A binder for this site on the DUF2294 domain-containing protein from Eubacteriales faced a mixed chemical problem: covering a mostly helical patch of methionines and aliphatic side chains while accommodating the polar and charged groups among them. Binding was never measured, and all structures and outcomes here were computed.

Target sequence: MQIGEFKQEIIRVNNKVNIEVFGQGLKSQRVEIFQDKILIIAHNNRVKMLSMVERTDNITSKIMDIALIMEFKDRFITAMEEHLGIKVLTHLKDYDPKSEISASVSILEKPVEELLPTIIVKK

Starting nanobody (VHH), with each chain numbered sequentially: QVQLVESGGGLVQAGGSLRLSCAASRRPGILIFDAWFRQAPGKEREFVAKIYAAVRLTTYGDSVKGRFTISRDNAEYLVYLQMDSLKPEDTAVYYCAALVLYIGPGEISLDIYWGQGTQVTVSS

Structure prediction before any mutation:
């Protein structure tokens, strides 16, 4: 697999997980690869229900954001293994509701260039 | 099938103490908080106390602050309300509640589960 194809598969996996967790697709994504690290910067529209909770109970809204990020991390790691056969050691993620920007770093076992020859897209 | 069952209600003299318990069955989804509410005859349901699942942060209604304490035993799925320095104005049906976040196919949702309530009567 070439690196451009690999980035496209990452975008597909990340968007699929976002739909599963937040009920919506990402507005945009940018994927950067640095050896054994995958950085993703994305625009995720703020879910309206979370905005409504924030206006009435800010602490509850923040706890819900944490719970959703934790669920996203678990699903993303699973999806990378199931769809690409890639083991993700950890997925570090945060979301800023004001700017609607999400950011993540995935740490892999090996540099991506060492993994590319062995990647099989599963469907 | 979340079931919440309150116990520990009853009749108590003003100035006395009472401890309510809430037993929960399995909690599907992600528990955000457990809470106590109360409703006196002819009045709207009033927030009493809540405790967040992840961080043990507690908050209280102004009328009970300093007198009531919410706590939780995670291993036993039990939520408590310790009520001290009781006043006749505390007379109400007390309900336990749980706020649960569900992540379903293509959506997220919040559900609140209620117990059936337990009567607390504070005589003067």
């Amino acid at each position: 697999m070439q690196i451009g194809e690999f980035k496209q598969e990452i975008i597909r996996v990340n968007n699929k997980v976002n739909i599963e967790v937040f009920g919506q697709g990402l507005k945009s994504q940018r994927v950067e690869i640095f050896q054994d690290k995958i950085l993703i910067i994305a625009h995720n529209n703020r879910v309206k229900m979370l905005s409504m909770v924030e206006r009435t109970d800010n602490i509850t809204s923040k706890i819900m954001d944490i719970a959703l990020i934790m669920e996203f991390k678990d699903r993303f790691i699973t999806a990378m293994e199931e769809h690409l056969g890639i083991k993700v050691l950890t997925h570090l993620k945060d979301y800023d509701p004001k700017s609607e920007i999400s950011a993540s770093v995935s740490i892999l076992e090996k540099p991506v260039e060492e993994l590319l020859p062995t990647i099989i897209v599963k469907k | 099938q979340v079931q919440l069952v309150e116990s520990g209600g009853g009749l108590v003299q003003a100035g006395g103490s009472l401890r309510l318990s809430c037993a929960a069955s399995r909690r599907p989804g992600i528990l955000i908080f457990d809470a106590w509410f109360r409703q006196a005859p002819g009045k709207e349901r009033e927030f009493v106390a809540k405790i967040y699942a992840a961080v043990r942060l507690t908050t209280y209604g102004d009328s009970v602050k300093g007198r009531f304490t919410i706590s939780r035993d995670n291993a036993e799925y039990l939520v408590y309300l310790q009520m001290d320095s009781l006043k006749p104005e505390d007379t109400a049906v007390y309900y336990c509640a749980a706020l649960v976040l569900y992540i379903g196919p293509g959506e997220i949702s919040l559900d609140i589960y209620w117990g059936q309530g337990t009567q607390v009567t504070v005589s003067s």

In the starting model, the binder's CDR1 rested I30 on target A67 and I32 on target M64. In CDR2, K50 formed a salt bridge with target D57, while Y52, V55 and L57 together covered target I59, T60 and I63. CDR3 spread L101, I103, I108 and L110 over the area around target M49 and L68. Each mutant was made from the incumbent, the best design so far, and compared with it.

I32W put a bulky indole in place of the CDR1 isoleucine lying against target M64. The mutant was predicted to associate far less readily than the incumbent. It had no reliable docked arrangement, so crowding was only a possible explanation.

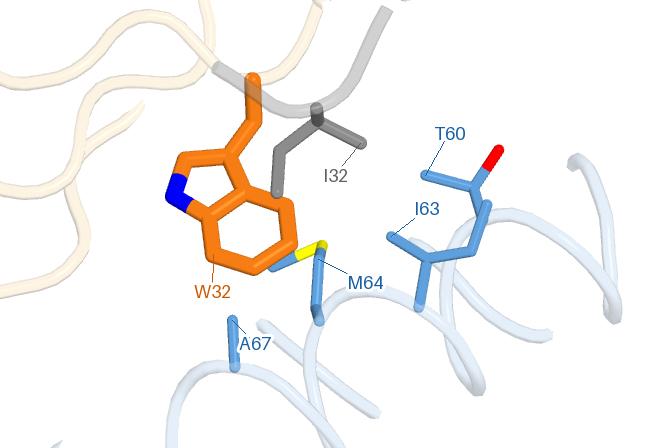
I32W near target T60, I63, M64 and A67, with the old side chain gray, the new one orange and target residues blue. Throughout, dashed lines are the polar contacts of just the one model drawn; the description keeps to bonds found in a majority of the models.

I32S gave the same neighbor of target M64 a small, polar side chain. Introducing it lowered predicted affinity sharply. Again the binder could not be placed with confidence, suggesting that both size and nonpolar character mattered here.

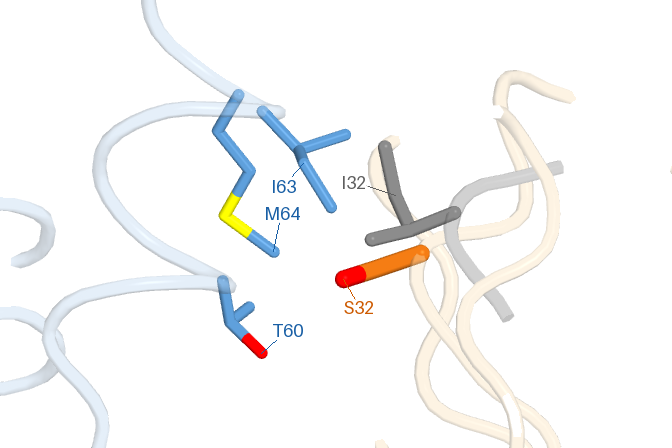
I32S beside target T60, I63 and M64.

S109D added a charge to CDR3 where serine grazed target M49. When aspartate went in, predicted affinity held, and the incumbent stayed. Binder I108 picked up target F22, but the aspartate still only grazed target M49, probably remaining exposed enough to stay hydrated.

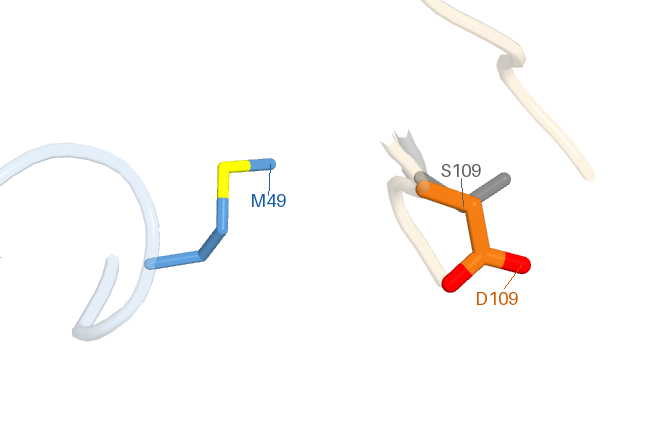
S109D beside target M49.

I32K and I108F changed the isoleucine on target M64 and the CDR3 isoleucine nestled among target V47, M49, L50 and L68. In the prediction, this mutant seemed to bind far less strongly. No dependable complex emerged. Burying a lysine was a plausible cost, though the phenylalanine's share was unknown.

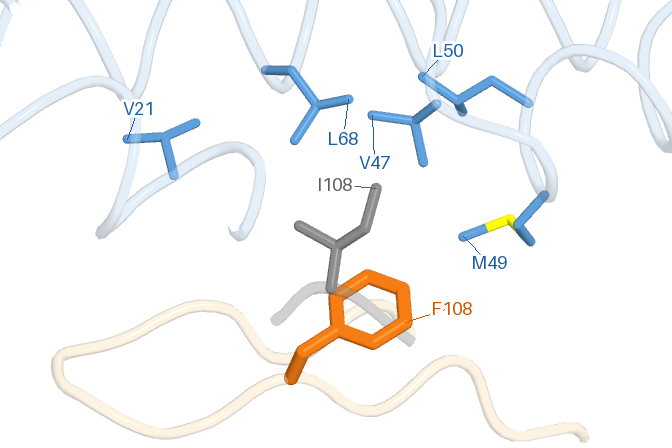
I108F laid onto the incumbent's pose, among target V21, V47, M49, L50 and L68.

F33Y and A54I changed a CDR1 ring that brushed target T60 and a CDR2 alanine with no steady partner. The computed verdict was a gain, and both changes were carried forward. Y33 settled against target T60, and I54 reached target I63, I66, A67 and M70. Covering more nonpolar helix surface probably helped, although neither change was tested alone.

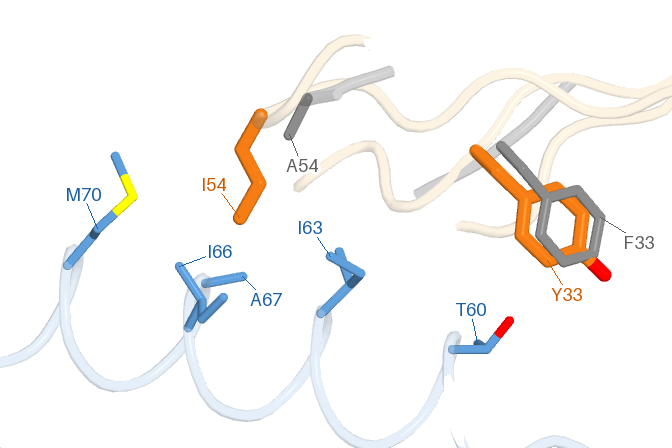
A54I and F33Y with target T60, I63, I66, A67 and M70.

Y52D and G106R came next. The CDR2 tyrosine had lain across target I59, T60 and I63, hydrogen-bonding to the threonine, while the CDR3 glycine skimmed target I19 and G23. The mutant was predicted to associate much less readily. D52 retained only target I63, and R106 merely skimmed target G23. A short carboxylate was probably poor cover for this largely nonpolar patch, though the arginine may also have contributed.

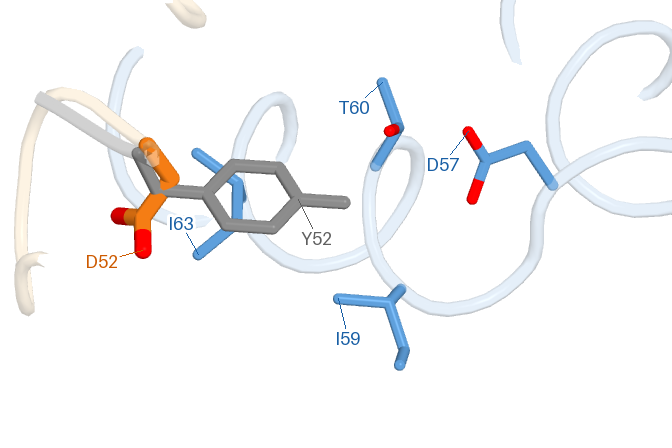
Y52D with target D57, I59, T60 and I63.

I30L and I32L shifted the branch points of two CDR1 side chains, then resting on target E71 and M64 respectively. Introducing the pair lowered modelled affinity. L32 kept target M64, but L30 only brushed target A67. Hydrogen bonds rearranged elsewhere, and binder I54 lost target I63 and A67, suggesting that even isomeric changes could reseat the loops.

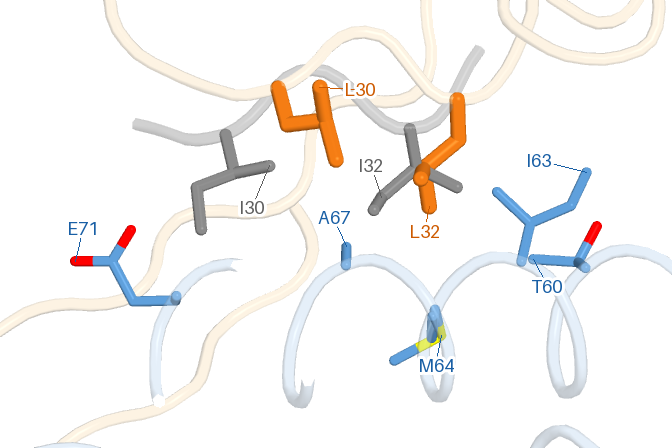
I30L and I32L with target T60, I63, M64, A67 and E71.

Y52G removed the side chain spanning target I59, T60 and I63. With glycine in place, predicted affinity fell steeply. The model found no trustworthy binding mode, plausibly because glycine both left that patch bare and loosened CDR2.

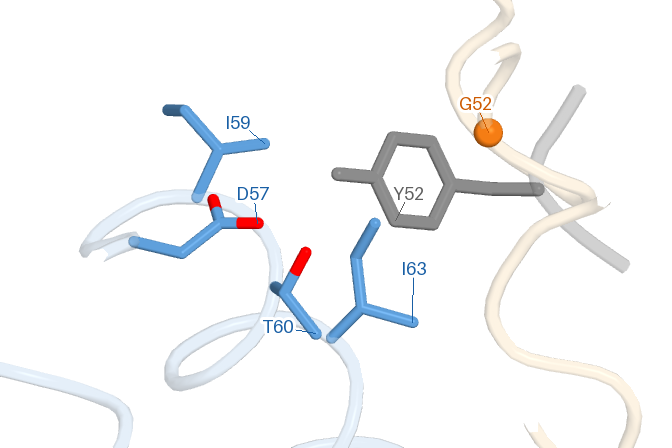
Y52G facing target D57, I59, T60 and I63.

Y52I and I103T changed that same tyrosine and a CDR3 isoleucine touching target V21, L68 and E71. The mutant seemed, by prediction, to bind about as strongly as the incumbent, which was retained. I52 kept only target I63, T103 kept only target V21, and the salt bridge to target D57 disappeared. New contacts may have compensated: binder L101 met target M64, binder P105 met target I19, and binder G104 made a backbone hydrogen bond with target E20.

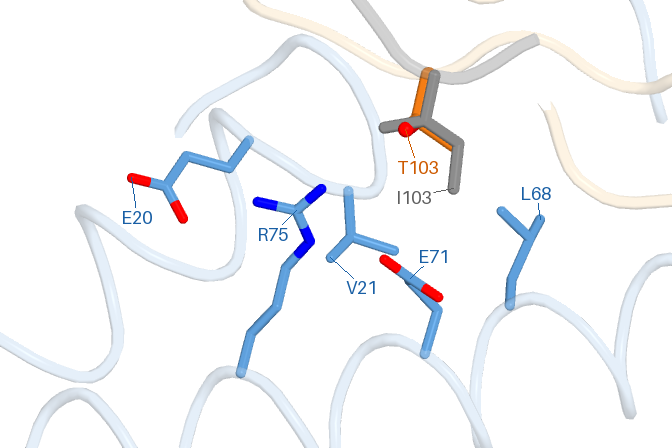
I103T among target E20, V21, L68, E71 and R75.

I30Q and Y52W put an amide where isoleucine had rested on target E71 and enlarged the ring that hydrogen-bonded to target T60. The computed verdict was a heavy loss. No convincing complex formed, leaving the cause open; tryptophan may have been too large, or glutamine too polar.

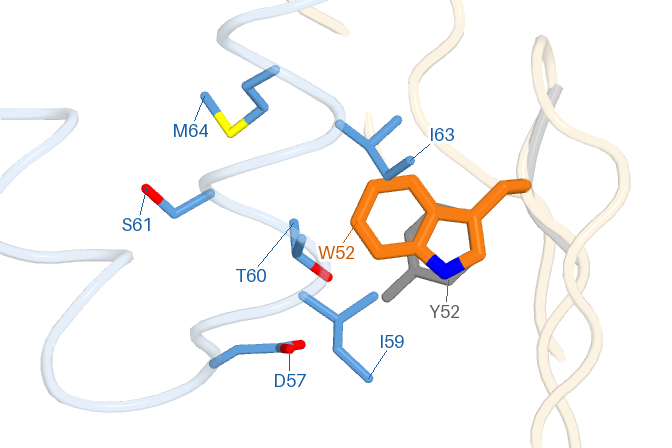
Y52W laid onto the incumbent's pose, with target D57, I59, T60, S61, I63 and M64.

R56N removed a CDR2 charge that had no lasting contact with the target. The mutant was expected to associate about as readily as the incumbent, and the change was not kept. Asparagine found no partner either, consistent with a position outside the interface.

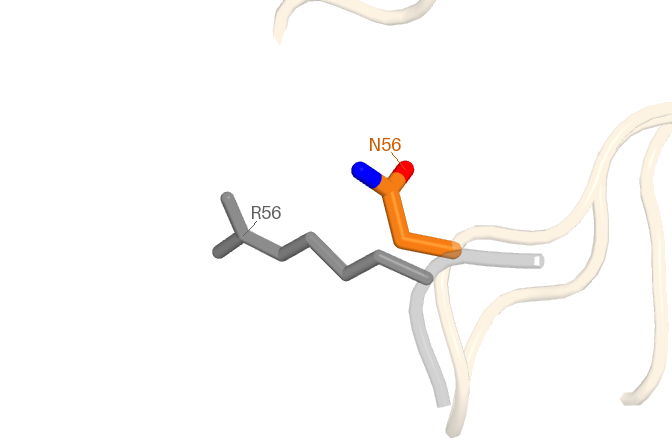
R56N, with no target residue near enough to draw.

E107K and L110A reversed a CDR3 charge at the edge of target G23 and shortened a leucine lying on target M49 and M64. Introducing them raised predicted affinity, and this mutant became the incumbent. K107 stayed peripheral, A110 kept target M49, and binder L99 now reached target M64, although binder I54 lost target I63. The smaller residue may have let CDR3 settle differently, but the charge reversal could also have been responsible.

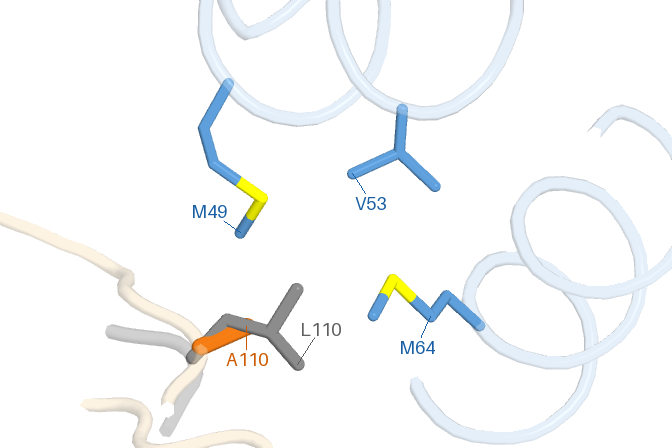
L110A with target M49, V53 and M64.

Y33N and Y52D replaced the two tyrosines meeting target T60, the second of which also covered target I59 and I63. When they went in, predicted affinity dropped greatly. N33 scarcely reached target T60, and D52 held only target I63. A new hydrogen bond from binder K50 to target T60 apparently could not make up for the lost rings.

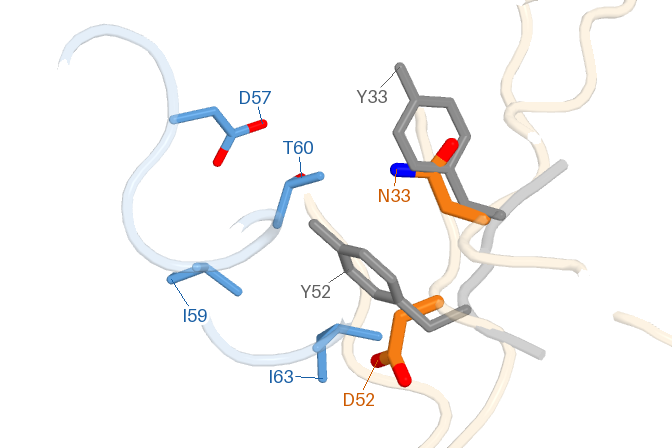
Y33N and Y52D with target D57, I59, T60 and I63.

I32E and I108H replaced the isoleucine on target M64 and the one now enclosed by target F22, V47, M49, L50 and L68. The modelled mutant seemed to bind far less strongly. Its placement was uncertain, but stripping water from polar groups at two greasy sites was a likely penalty.

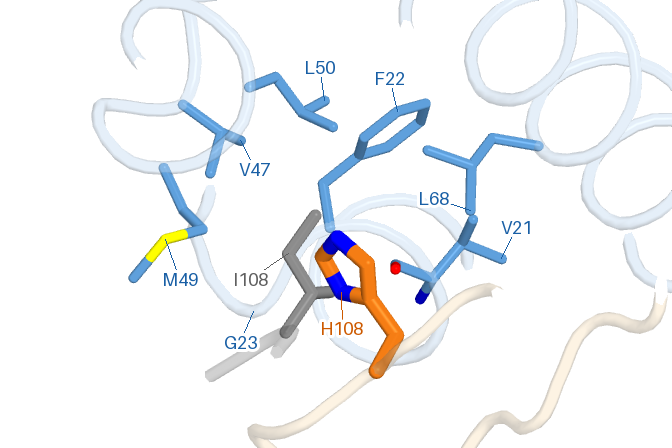
I108H among target V21, F22, G23, V47, M49, L50 and L68.

I54V and L101Y trimmed the CDR2 residue on target A67 and M70 and enlarged the CDR3 leucine on target L68. The computed verdict was a large loss. V54 kept both partners, while Y101 spread over target M49, M64 and L68, and binder L99 lost target M64. The ring may have displaced a well-fitted neighbor, though a cost from the valine could not be excluded.

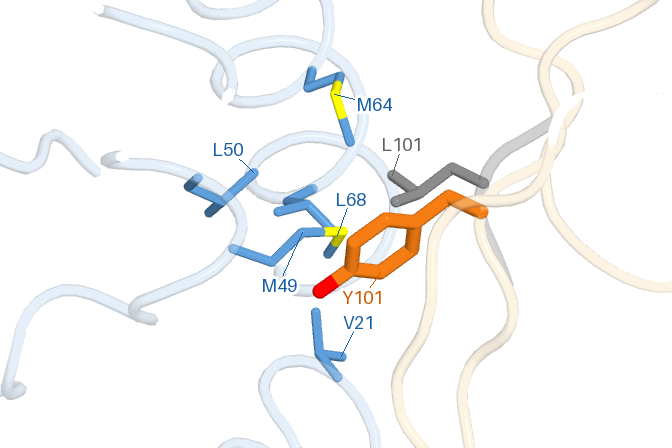
L101Y with target V21, M49, L50, M64 and L68.

L101W and A110M enlarged the CDR3 residues touching target L68 and M49 respectively. The mutant was predicted to associate much less readily. W101 reached target M49, L50, M64 and L68, and M110 added target V53 and M64. However, binder L99 lost target M64 and binder I103 lost target V21 and E71, so the extra bulk probably disturbed the rest of the loop.

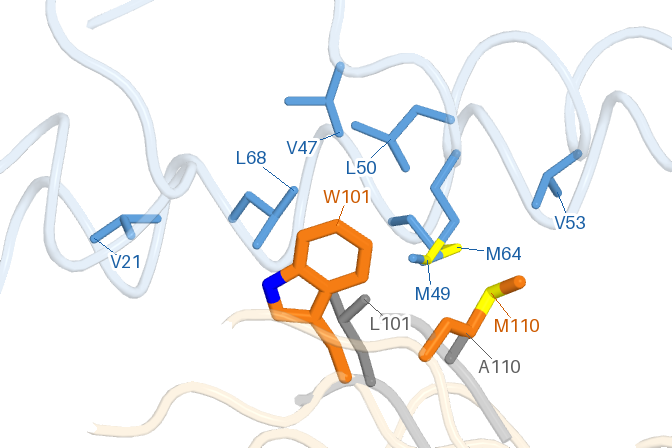
L101W and A110M among target V21, V47, M49, L50, V53, M64 and L68.

I108P put proline in place of the CDR3 isoleucine contacting target F22, V47, M49, L50 and L68. Introducing it raised predicted affinity, and the change was kept. P108 held on to only target F22, V47 and L68, so added contact did not explain the gain. Proline may have stiffened the loop in a suitable shape while keeping the position nonpolar.

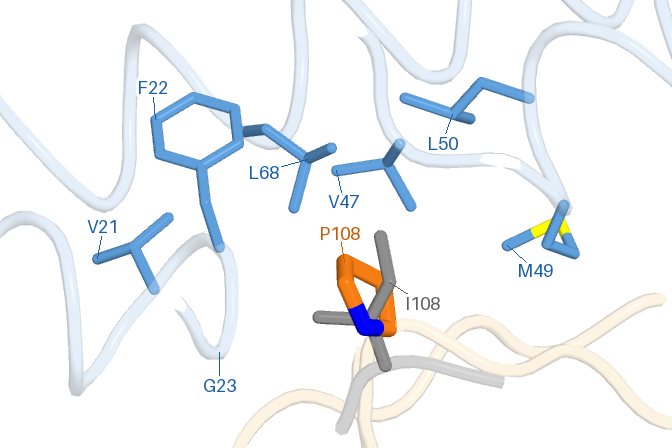
I108P among target V21, F22, G23, V47, M49, L50 and L68.

I32P and L101H changed the isoleucine on target M64 and the leucine that now bridged target M64 and L68. With both in place, predicted affinity fell sharply. No credible docking remained. Proline may have distorted CDR1, and histidine may have been too polar for its surroundings.

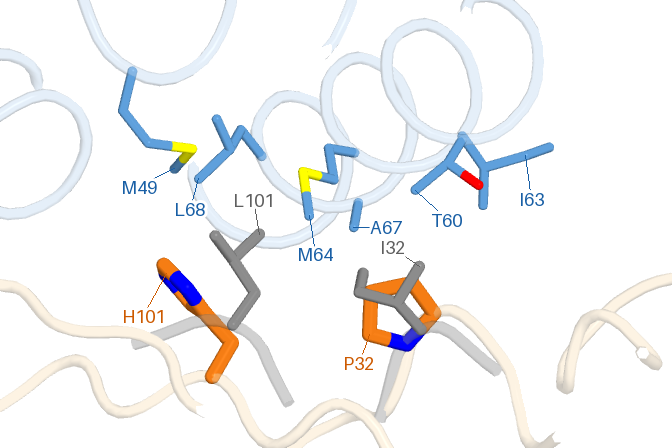
L101H and I32P laid onto the incumbent's pose, with target M49, T60, I63, M64, A67 and L68.

The best design overall carried F33Y, A54I, E107K, I108P and L110A. It was predicted to bind far better than the starting nanobody, with a confidently modelled interface.

Final sequence: QVQLVESGGGLVQAGGSLRLSCAASRRPGILIYDAWFRQAPGKEREFVAKIYAIVRLTTYGDSVKGRFTISRDNAEYLVYLQMDSLKPEDTAVYYCAALVLYIGPGKPSADIYWGQGTQVTVSS

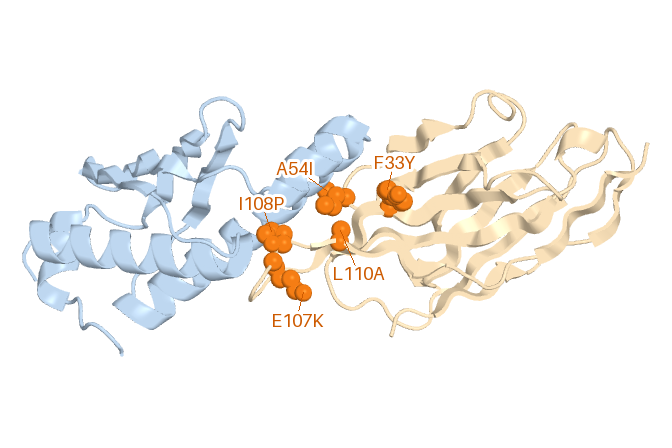
The final complex, with the target pale blue, the binder pale orange and the side chains that differ from the start as orange spheres.

The predictions favored closely fitted nonpolar cover for the target helix running through T60, M64 and L68. In the binder, that meant I32 and L99 on target M64, L101 across target M64 and L68, V55 on target I63, and I54 on target A67 and M70. Binder Y33 and Y52 suited target T60, although isoleucine at 52 was tolerated alongside I103T. In CDR3, the preferred design set I103 against target V21 and E71 and a compact proline at 108 against target F22, V47 and L68, with a small residue at 110 accompanied by lysine at 107. Polar anchors ran from binder K50 to target D57, from binder Y52 to target T60, and from the backbone of binder G104 to that of target E20.

The predictions disfavored every mutant that replaced binder I32, as well as those with glycine or aspartate at 52. Mutants with tryptophan at 52 or aromatic rings at 101 or 108 also fared badly, though always with a second change present. Altering the charge at peripheral binder positions 56 and 109 made little difference. Within the interface, fit appeared to matter more than bulk or the number of target residues touched.